# Nanobody mutations against a Wallemia mellicola inhibitor I9 domain

The target is an inhibitor I9 domain-containing protein from Wallemia mellicola.

Target sequence: MNAEQHERYIVVFKDSASDAEIKNYAQEVESGGGKIVHHYNPDGIMKSFAGHIPQNVYTSLSAQSGQSPIDFIEKDKEMKIQ

Starting nanobody binder, numbered sequentially rather than by an antibody scheme: QVQLQESGGGLVQAGGSLRLSCVASGRSLYVDPMVWFRQAPGKERKFVAAILLRRTKYAESVKGRFTISRDNAKNTVHLQMNSLKPEDTAVYYCHSEDLFENGDYWGKGTQVTVSS

A model of the two together, with the target as the first chain:
């Protein structure tokens, strides 16, 4: 399966998350068959990345609520402008 | 083609309030980070406030006075500016980044002038 066939997500980290922790989660996504498209943390103000995340990886990351450096994960939903 | 358009700037007395708006066209802003910057004449452009999904951040100089918010239905980001000071005088720019396609978009800016 092509990594870009997985749904698109934004992962936002707690302010306390270290750079190493963020990189480890990005590696977990890619090891599971996903793809990190963009790391977004300009001048340290917004610890996050965007990527294509396989459903099983998303489920694993989401199950860690409250116990991980991840603050939240949001699916990129196309909004129609009417 | 993605376009950002700021509005809501003007002349206001110190202690007053203004509400800036940044309206996007050409794409949904739902997952895009949106950032307000400001630039006084002869100065570097400086970070003011940012919003990504439900996470917000503020420059220390504006904390408690400015509030960033997003209205996804209107594809609009707002900056509510209260207790304005002369040092808030600047052109305010909104900026958006398309994290998945690496797009980088700037508005043309809106002037805010705070008189003492």
């Amino acid at each position: 399966m092509n990594a870009e066939q997985h749904e698109r997500y934004i992962v936002v980290f707690k302010d306390s998350a270290s750079d190493a922790e963020i990189k480890n989660y990005a590696q977990e996504v890619e090891s599971g068959g996903g793809k990190i498209v963009h790391h977004y943390n300009p001048d340290g103000i917004m610890k996050s990345f965007a990527g294509h995340i396989p459903q099983n990886v998303y489920t694993s990351l989401s199950a860690q609520s409250g116990q991980s450096p991840i603050d939240f994960i949001e699916k990129d939903k196309e909004m129609k402008i009417q | 083609q993605v376009q950002l358009q700021e509005s809501g700037g003007g002349l206001v007395q110190a202690g007053g309030s203004l509400r800036l708006s940044c309206v996007a066209s050409g794409r949904s802003l739902y997952v895009d980070p949106m950032v307000w910057f400001r630039q006084a004449p002869g100065k570097e452009r400086k970070f003011v406030a940012a919003i990504l999904l439900r996470r917000t951040k503020y420059a220390e100089s504006v904390k408690g006075r400015f509030t960033i918010s997003r209205d996804n239905a209107k594809n609009t980001v707002h900056l509510q500016m209260n207790s304005l000071k002369p040092e808030d005088t600047a052109v305010y720019y909104c900026h958006s980044e398309d994290l998945f396609e690496n797009g980088d978009y700037w508005g043309k800016g809106t002037q805010v002038t705070v008189s003492s």

All structures and binding outcomes here are computed predictions, not measurements.

## Y30R+E97N

Is the target predicted to be bound less tightly after Y30R+E97N in the binder?

Result: No, about equally tightly. In CDR1, R30 replaces a hydrogen bond to target E74 with a salt bridge and also reaches the backbone of K75. In CDR3, N97 stays against target Y40 but loses the hydrogen bond to H38. A gain and a loss may cancel. The starting design remains the parent sequence, the best so far.

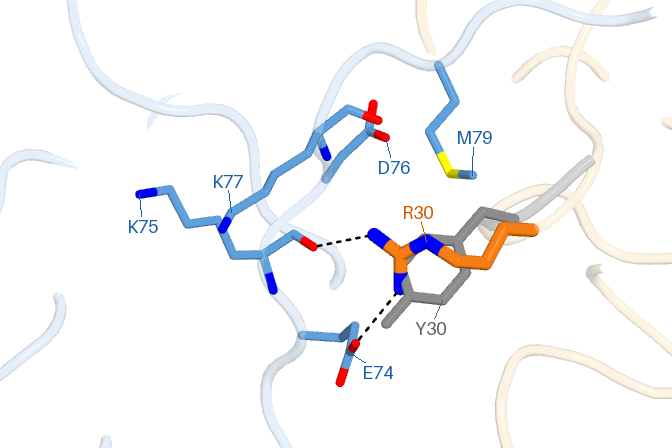
Y30R near target E74 and K75, with the old side chain gray, the new one orange and target residues blue. These views use one predicted model apiece and draw its polar contacts as dashes; the discussion ignores those that don't recur across predictions.

## L52W

Is L52W expected to be deleterious to binding of the target?

Result: Yes, severely so. The binder's L52, in CDR2, rests on a hydrophobic patch formed by target I10, V12 and M46. With tryptophan there, no reliable binding arrangement emerges, perhaps because the double ring is too bulky. The mutant is discarded.

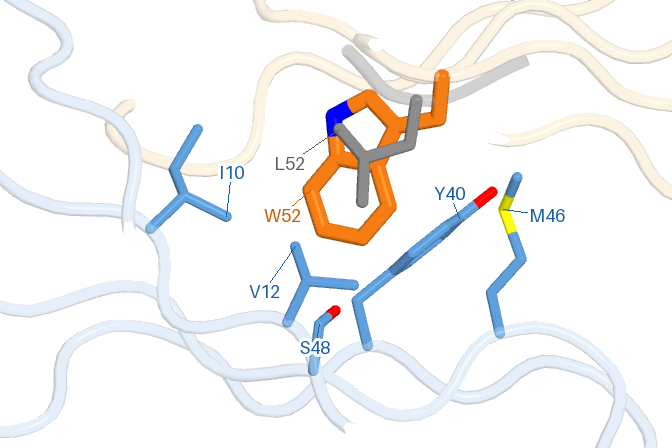
L52W with target I10, V12 and M46.

## P33D+L52E

Does P33D+L52E sacrifice predicted binding strength?

Result: Yes, a great deal of it. CDR1's P33 lies against target Y40, whereas D33 only grazes H38 and M46. E52 keeps target M46 and hydrogen-bonds to S48, but gives up I10 and V12. Binder E97 also loses its contacts. Burying carboxylates on a largely nonpolar surface is probably costly, though the two effects cannot be separated. Neither mutation is kept.

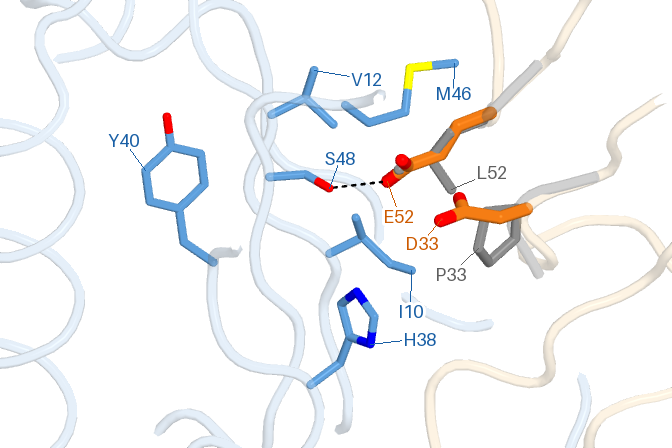
P33D+L52E with target I10, V12, H38, Y40, M46 and S48.

## S28Y+K57L

How does S28Y+K57L look for predicted binding?

Result: Very poor; binding deteriorates sharply. In CDR1, Y28 adds target I81 to the serine's contact with M79. In CDR2, L57 touches target I45 but cannot form the lysine's salt bridge with D15. The lost charge pair is a plausible cause, although this mutant does not isolate it. The parent sequence stands.

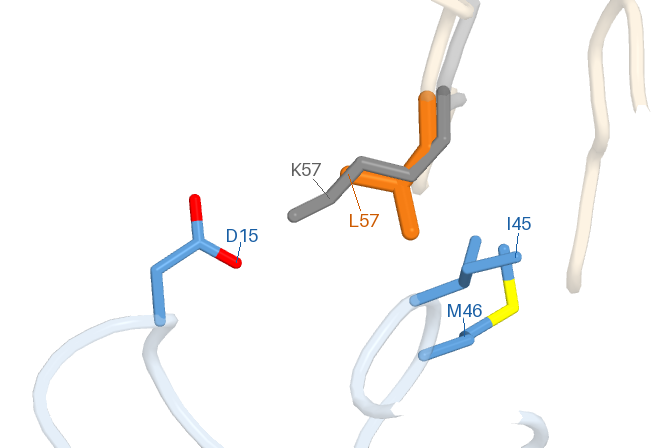
K57L with target D15, I45 and M46.

## L52Y

Is L52Y predicted to weaken the interaction between the binder and the target?

Result: Yes, it weakens it greatly. Of the target's I10, V12 and M46, tyrosine retains only M46, and binder P33 and E97 both slip off target Y40. As with tryptophan, a large ring seems to fit badly and disturb its neighbors. Leucine stays.

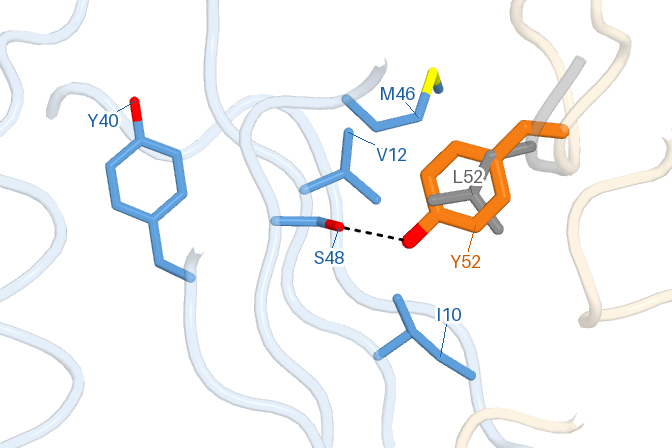
L52Y with target I10, V12, Y40 and M46.

## Y30R+R55K

Will the target be bound less tightly in the model after Y30R+R55K?

Result: No, more tightly. R30 again forms a salt bridge with target E74 and a hydrogen bond to the K75 backbone. In CDR2, K55 preserves the arginine's contacts with the target: salt bridges to D15 and D71, a hydrogen bond to the F13 backbone, and packing against V12, M46 and F72. The new contacts are at position 30, but neither mutation is tested alone, so the credit belongs to the pair. This mutant becomes the parent sequence.

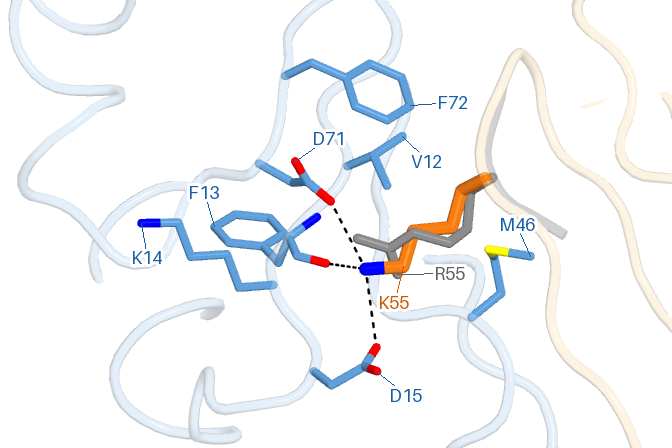
R55K with target V12, F13, D15, M46, D71 and F72.

## N102G

Is N102G deleterious to predicted binding?

Result: No, it is neutral. Neither asparagine nor glycine at this CDR3 position makes lasting contact with the target, which probably explains the indifference. The parent sequence keeps N102.

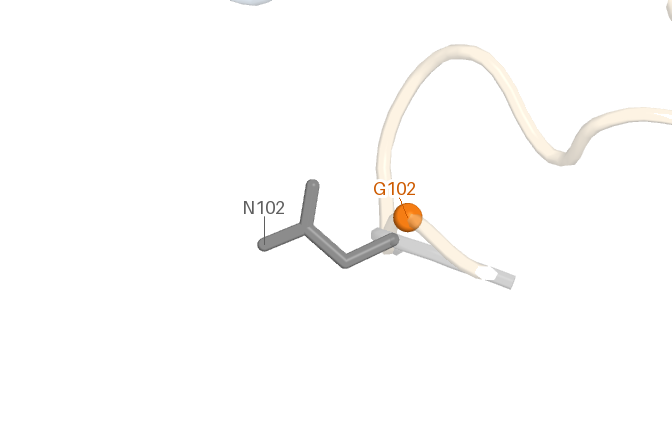
N102G, with no target residue near enough to be drawn.

## L52I

Is L52I expected to sacrifice binding strength?

Result: Yes, strength is sacrificed. Isoleucine still meets target V12 and M46 but misses I10. It matches leucine in size and is similarly hydrophobic, so its branching closer to the backbone is the likely problem. The mutation is dropped.

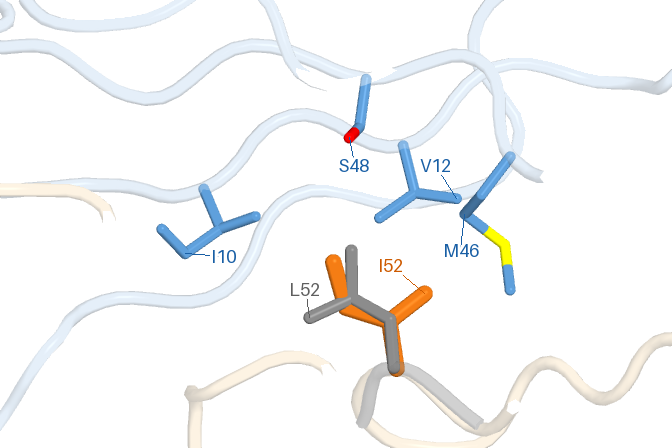
L52I with target I10, V12 and M46.

## K57L

How does K57L alone look for modelled binding?

Result: Very poor, with a large loss. Leucine keeps the contact that K57 makes with target I45 in this parent sequence, but the salt bridge to D15 disappears. A new one between binder R54 and target E74 does not compensate. With the mutation now isolated, the charge pair with D15 appears important, and K57 stays.

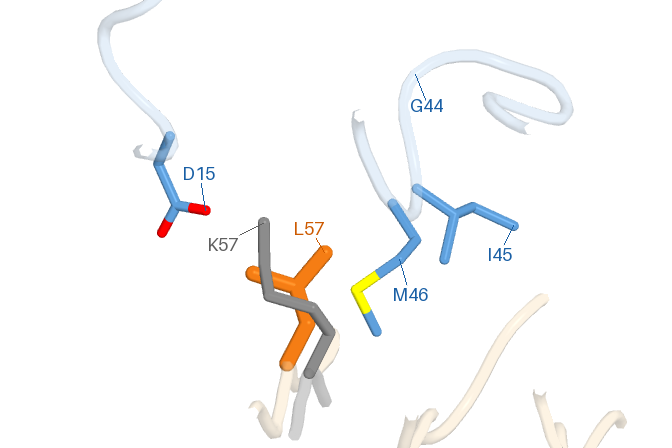
K57L with target D15, G44, I45 and M46.

## F100Y

Does F100Y weaken the predicted interaction?

Result: Yes, it does. CDR3's F100 nestles among target R8, I10, V37, A50 and G51. Tyrosine gains hydrogen bonds to the backbones of target Y9 and G51 but loses packing against I10 and G51. Those bonds may not repay the cost of taking a hydroxyl out of water and shifting the ring. F100 is retained.

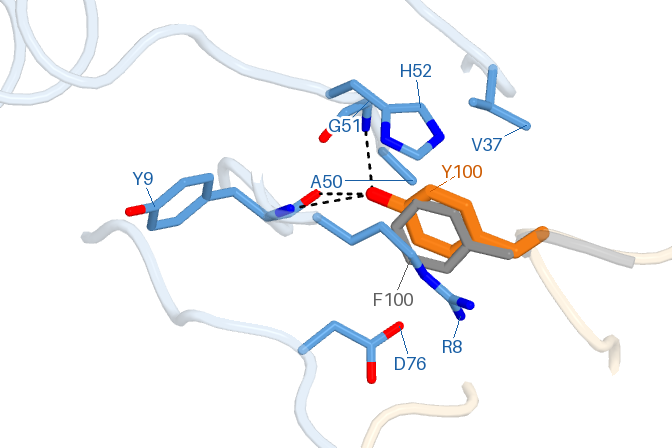
F100Y with target R8, Y9, V37, A50 and G51.

## R30Y+P33V

Is the target expected to be bound less tightly after R30Y+P33V?

Result: Yes, less tightly. Restoring Y30 returns the salt bridge with target E74 to a hydrogen bond, and swaps the bond to K75 for contact with K77. V33 keeps target Y40 and adds M46. The decline could reflect the lost charge, the loss of proline's rigidity, or both. The parent sequence is unchanged.

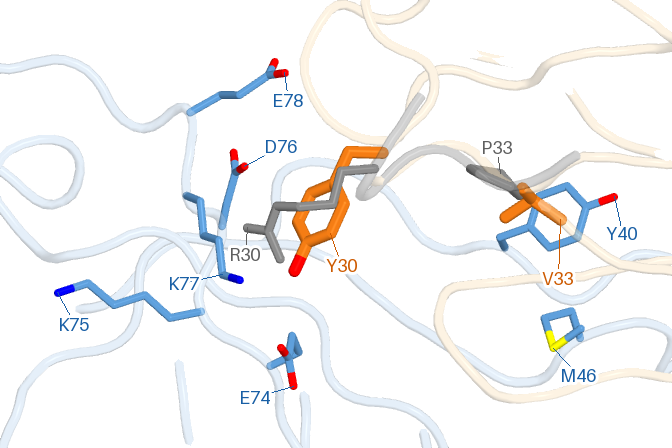
R30Y+P33V with target Y40, M46, E74, K75 and K77.

## L99P

Is L99P predicted to be deleterious to binding?

Result: Yes, strongly deleterious. In this parent sequence, CDR3's L99 spans target I10, H38, Y40 and A50, while proline reaches only I10. Its short ring probably leaves that surface uncovered and may also distort the loop. The mutant is set aside.

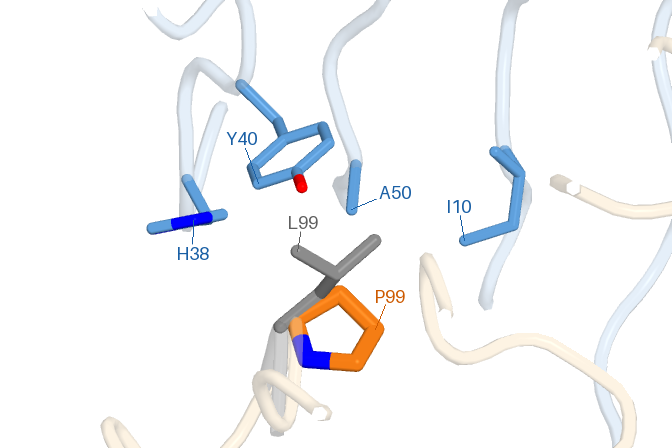
L99P with target I10, H38, Y40 and A50.

## F100I

Does F100I sacrifice binding strength in the model?

Result: Yes, and the loss is large. Isoleucine merely brushes target V37 and H38, abandoning the site the phenyl ring fills. Hydrophobicity alone seems insufficient without an aromatic ring's reach and flat shape. The parent sequence keeps F100.

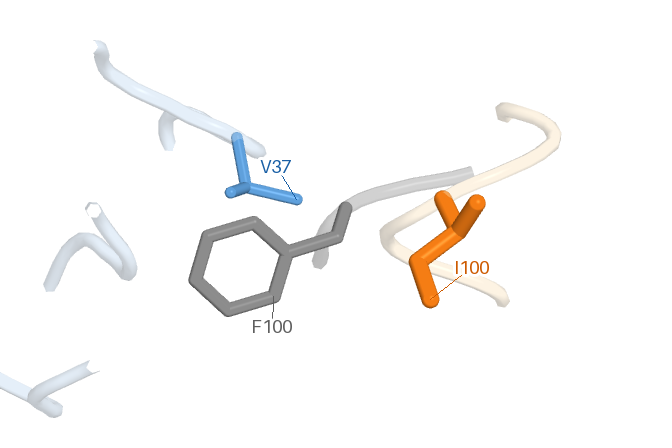
F100I near target V37, with the parent binder superimposed on the mutant's pose.

## F100W

How does F100W look for predicted binding?

Result: Unremarkable, with binding about unchanged. Tryptophan keeps all of phenylalanine's target partners, adds Y9 and hydrogen-bonds to D76. The site evidently accepts a larger ring, though the contacts do not explain why the additions bring no gain. The mutation is not carried forward.

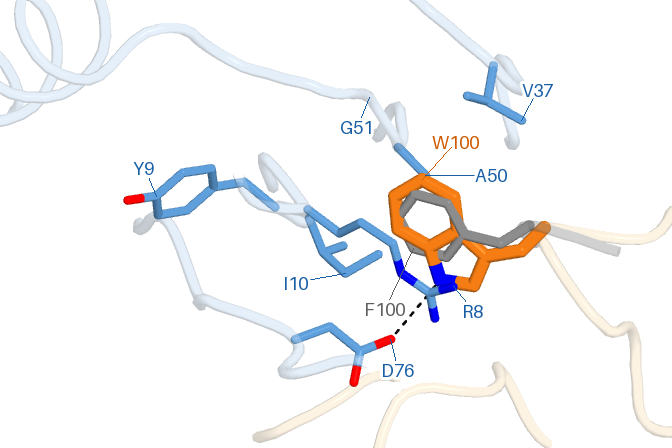
F100W with target R8, Y9, I10, V37, A50, G51 and D76.

## L99M

Is L99M expected to weaken the interaction between the binder and the target?

Result: No, the interaction tightens. Methionine keeps target I10, Y40 and A50 and exchanges H38 for F49. Its longer, flexible, unbranched side chain may settle more closely against these strands than leucine can. This mutant becomes the parent sequence.

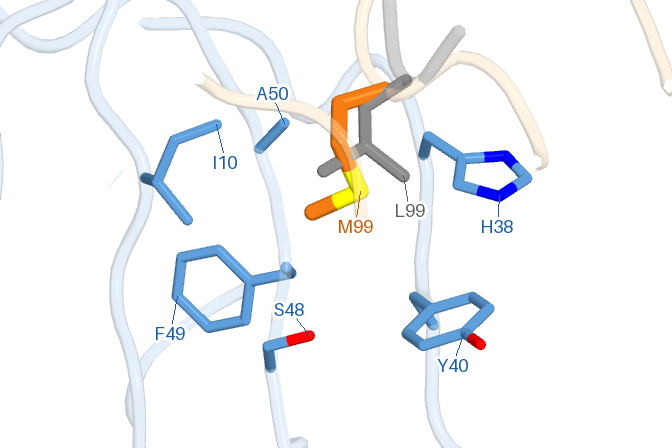
L99M with target I10, H38, Y40, F49 and A50.

## F100E

Is the target predicted to be bound less tightly after F100E?

Result: Yes, far less tightly. Glutamate leaves the ring's site and touches only target M79, while binder M99 loses target F49. Although target R8 offers a positive charge, no salt bridge forms, suggesting that this site rewards packing over charge pairing. The mutant is rejected.

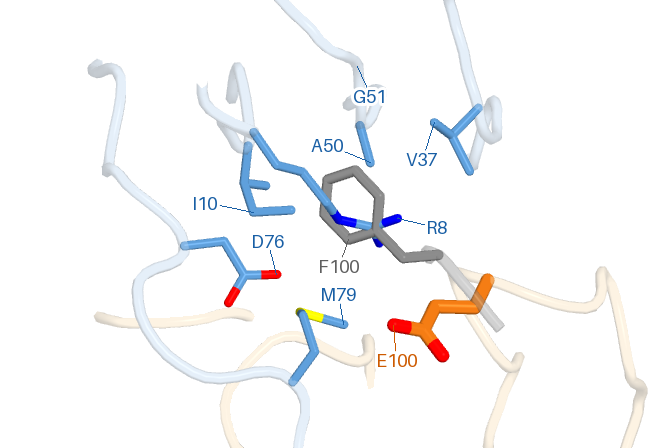
F100E with target R8, I10, V37, A50 and M79.

## L52G

Is L52G deleterious to modelled binding?

Result: Yes, severely. In this parent sequence, L52 lies against target V12 and M46, and without its side chain the model finds no convincing complex. Glycine probably leaves a cavity and loosens CDR2, so too little bulk appears as harmful as too much. L52 remains.

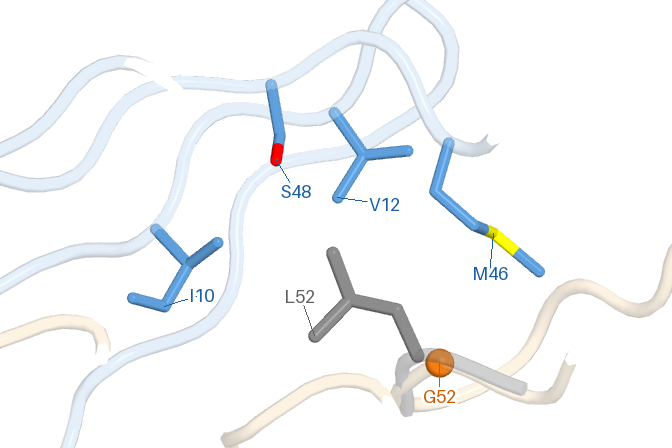
L52G with target I10, V12 and M46.

## V31I+F100I

Does V31I+F100I sacrifice predicted binding strength?

Result: Yes, strength is sacrificed. In CDR1, I31 touches target I10 and D76 just as valine does. I100 holds target R8 and V37 but loses I10, A50 and G51, again pointing to the missing ring. The loss is milder than with F100I alone, but the parent sequence now carries M99, so V31I cannot be credited. Neither mutation is kept.

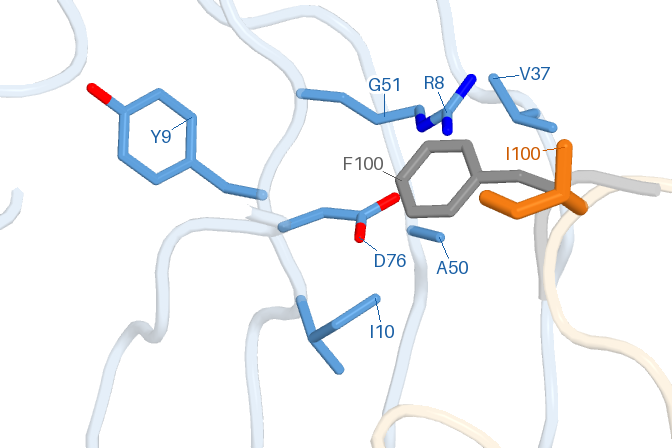
F100I with target R8, I10, V37, A50 and G51.

## The final design

The best design carries Y30R+R55K+L99M. Its modelled interface is confident, and it is predicted to bind far better than the starting nanobody.

Final sequence: QVQLQESGGGLVQAGGSLRLSCVASGRSLRVDPMVWFRQAPGKERKFVAAILLRKTKYAESVKGRFTISRDNAKNTVHLQMNSLKPEDTAVYYCHSEDMFENGDYWGKGTQVTVSS

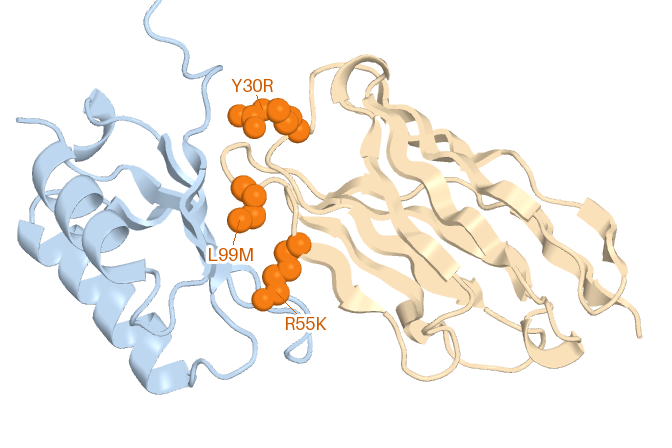
The whole final complex, with the target pale blue, the binder pale orange and side chains that differ from the start as orange spheres.

## What this target wants from a binder

The predictions favor closely fitted hydrophobic side chains on the target's strands. Binder position 52 wants leucine against target V12 and M46, as even isoleucine falls short. Position 99 does best with methionine across target I10, Y40, F49 and A50. Position 100 wants phenylalanine or tryptophan among target R8, I10, V37, A50 and G51.

Around this core, the predictions favor positive charges facing the target's acidic residues: binder K57 with D15, K55 with D15 and D71, and R30 with E74. The advantage of R30 and K55 is seen only as a pair. Binder V31, P33, F47, L53, R54 and E97 complete the modelled interface but are never varied alone.

The changes to avoid, as predicted, are aromatic rings or glycine at 52, proline at 99, loss of the charge at 57, and tyrosine, isoleucine or glutamate at 100. Acidic residues introduced together at 33 and 52 also fare badly. Extra hydrogen bonds are not enough to improve predicted binding, especially when they come at the expense of packing.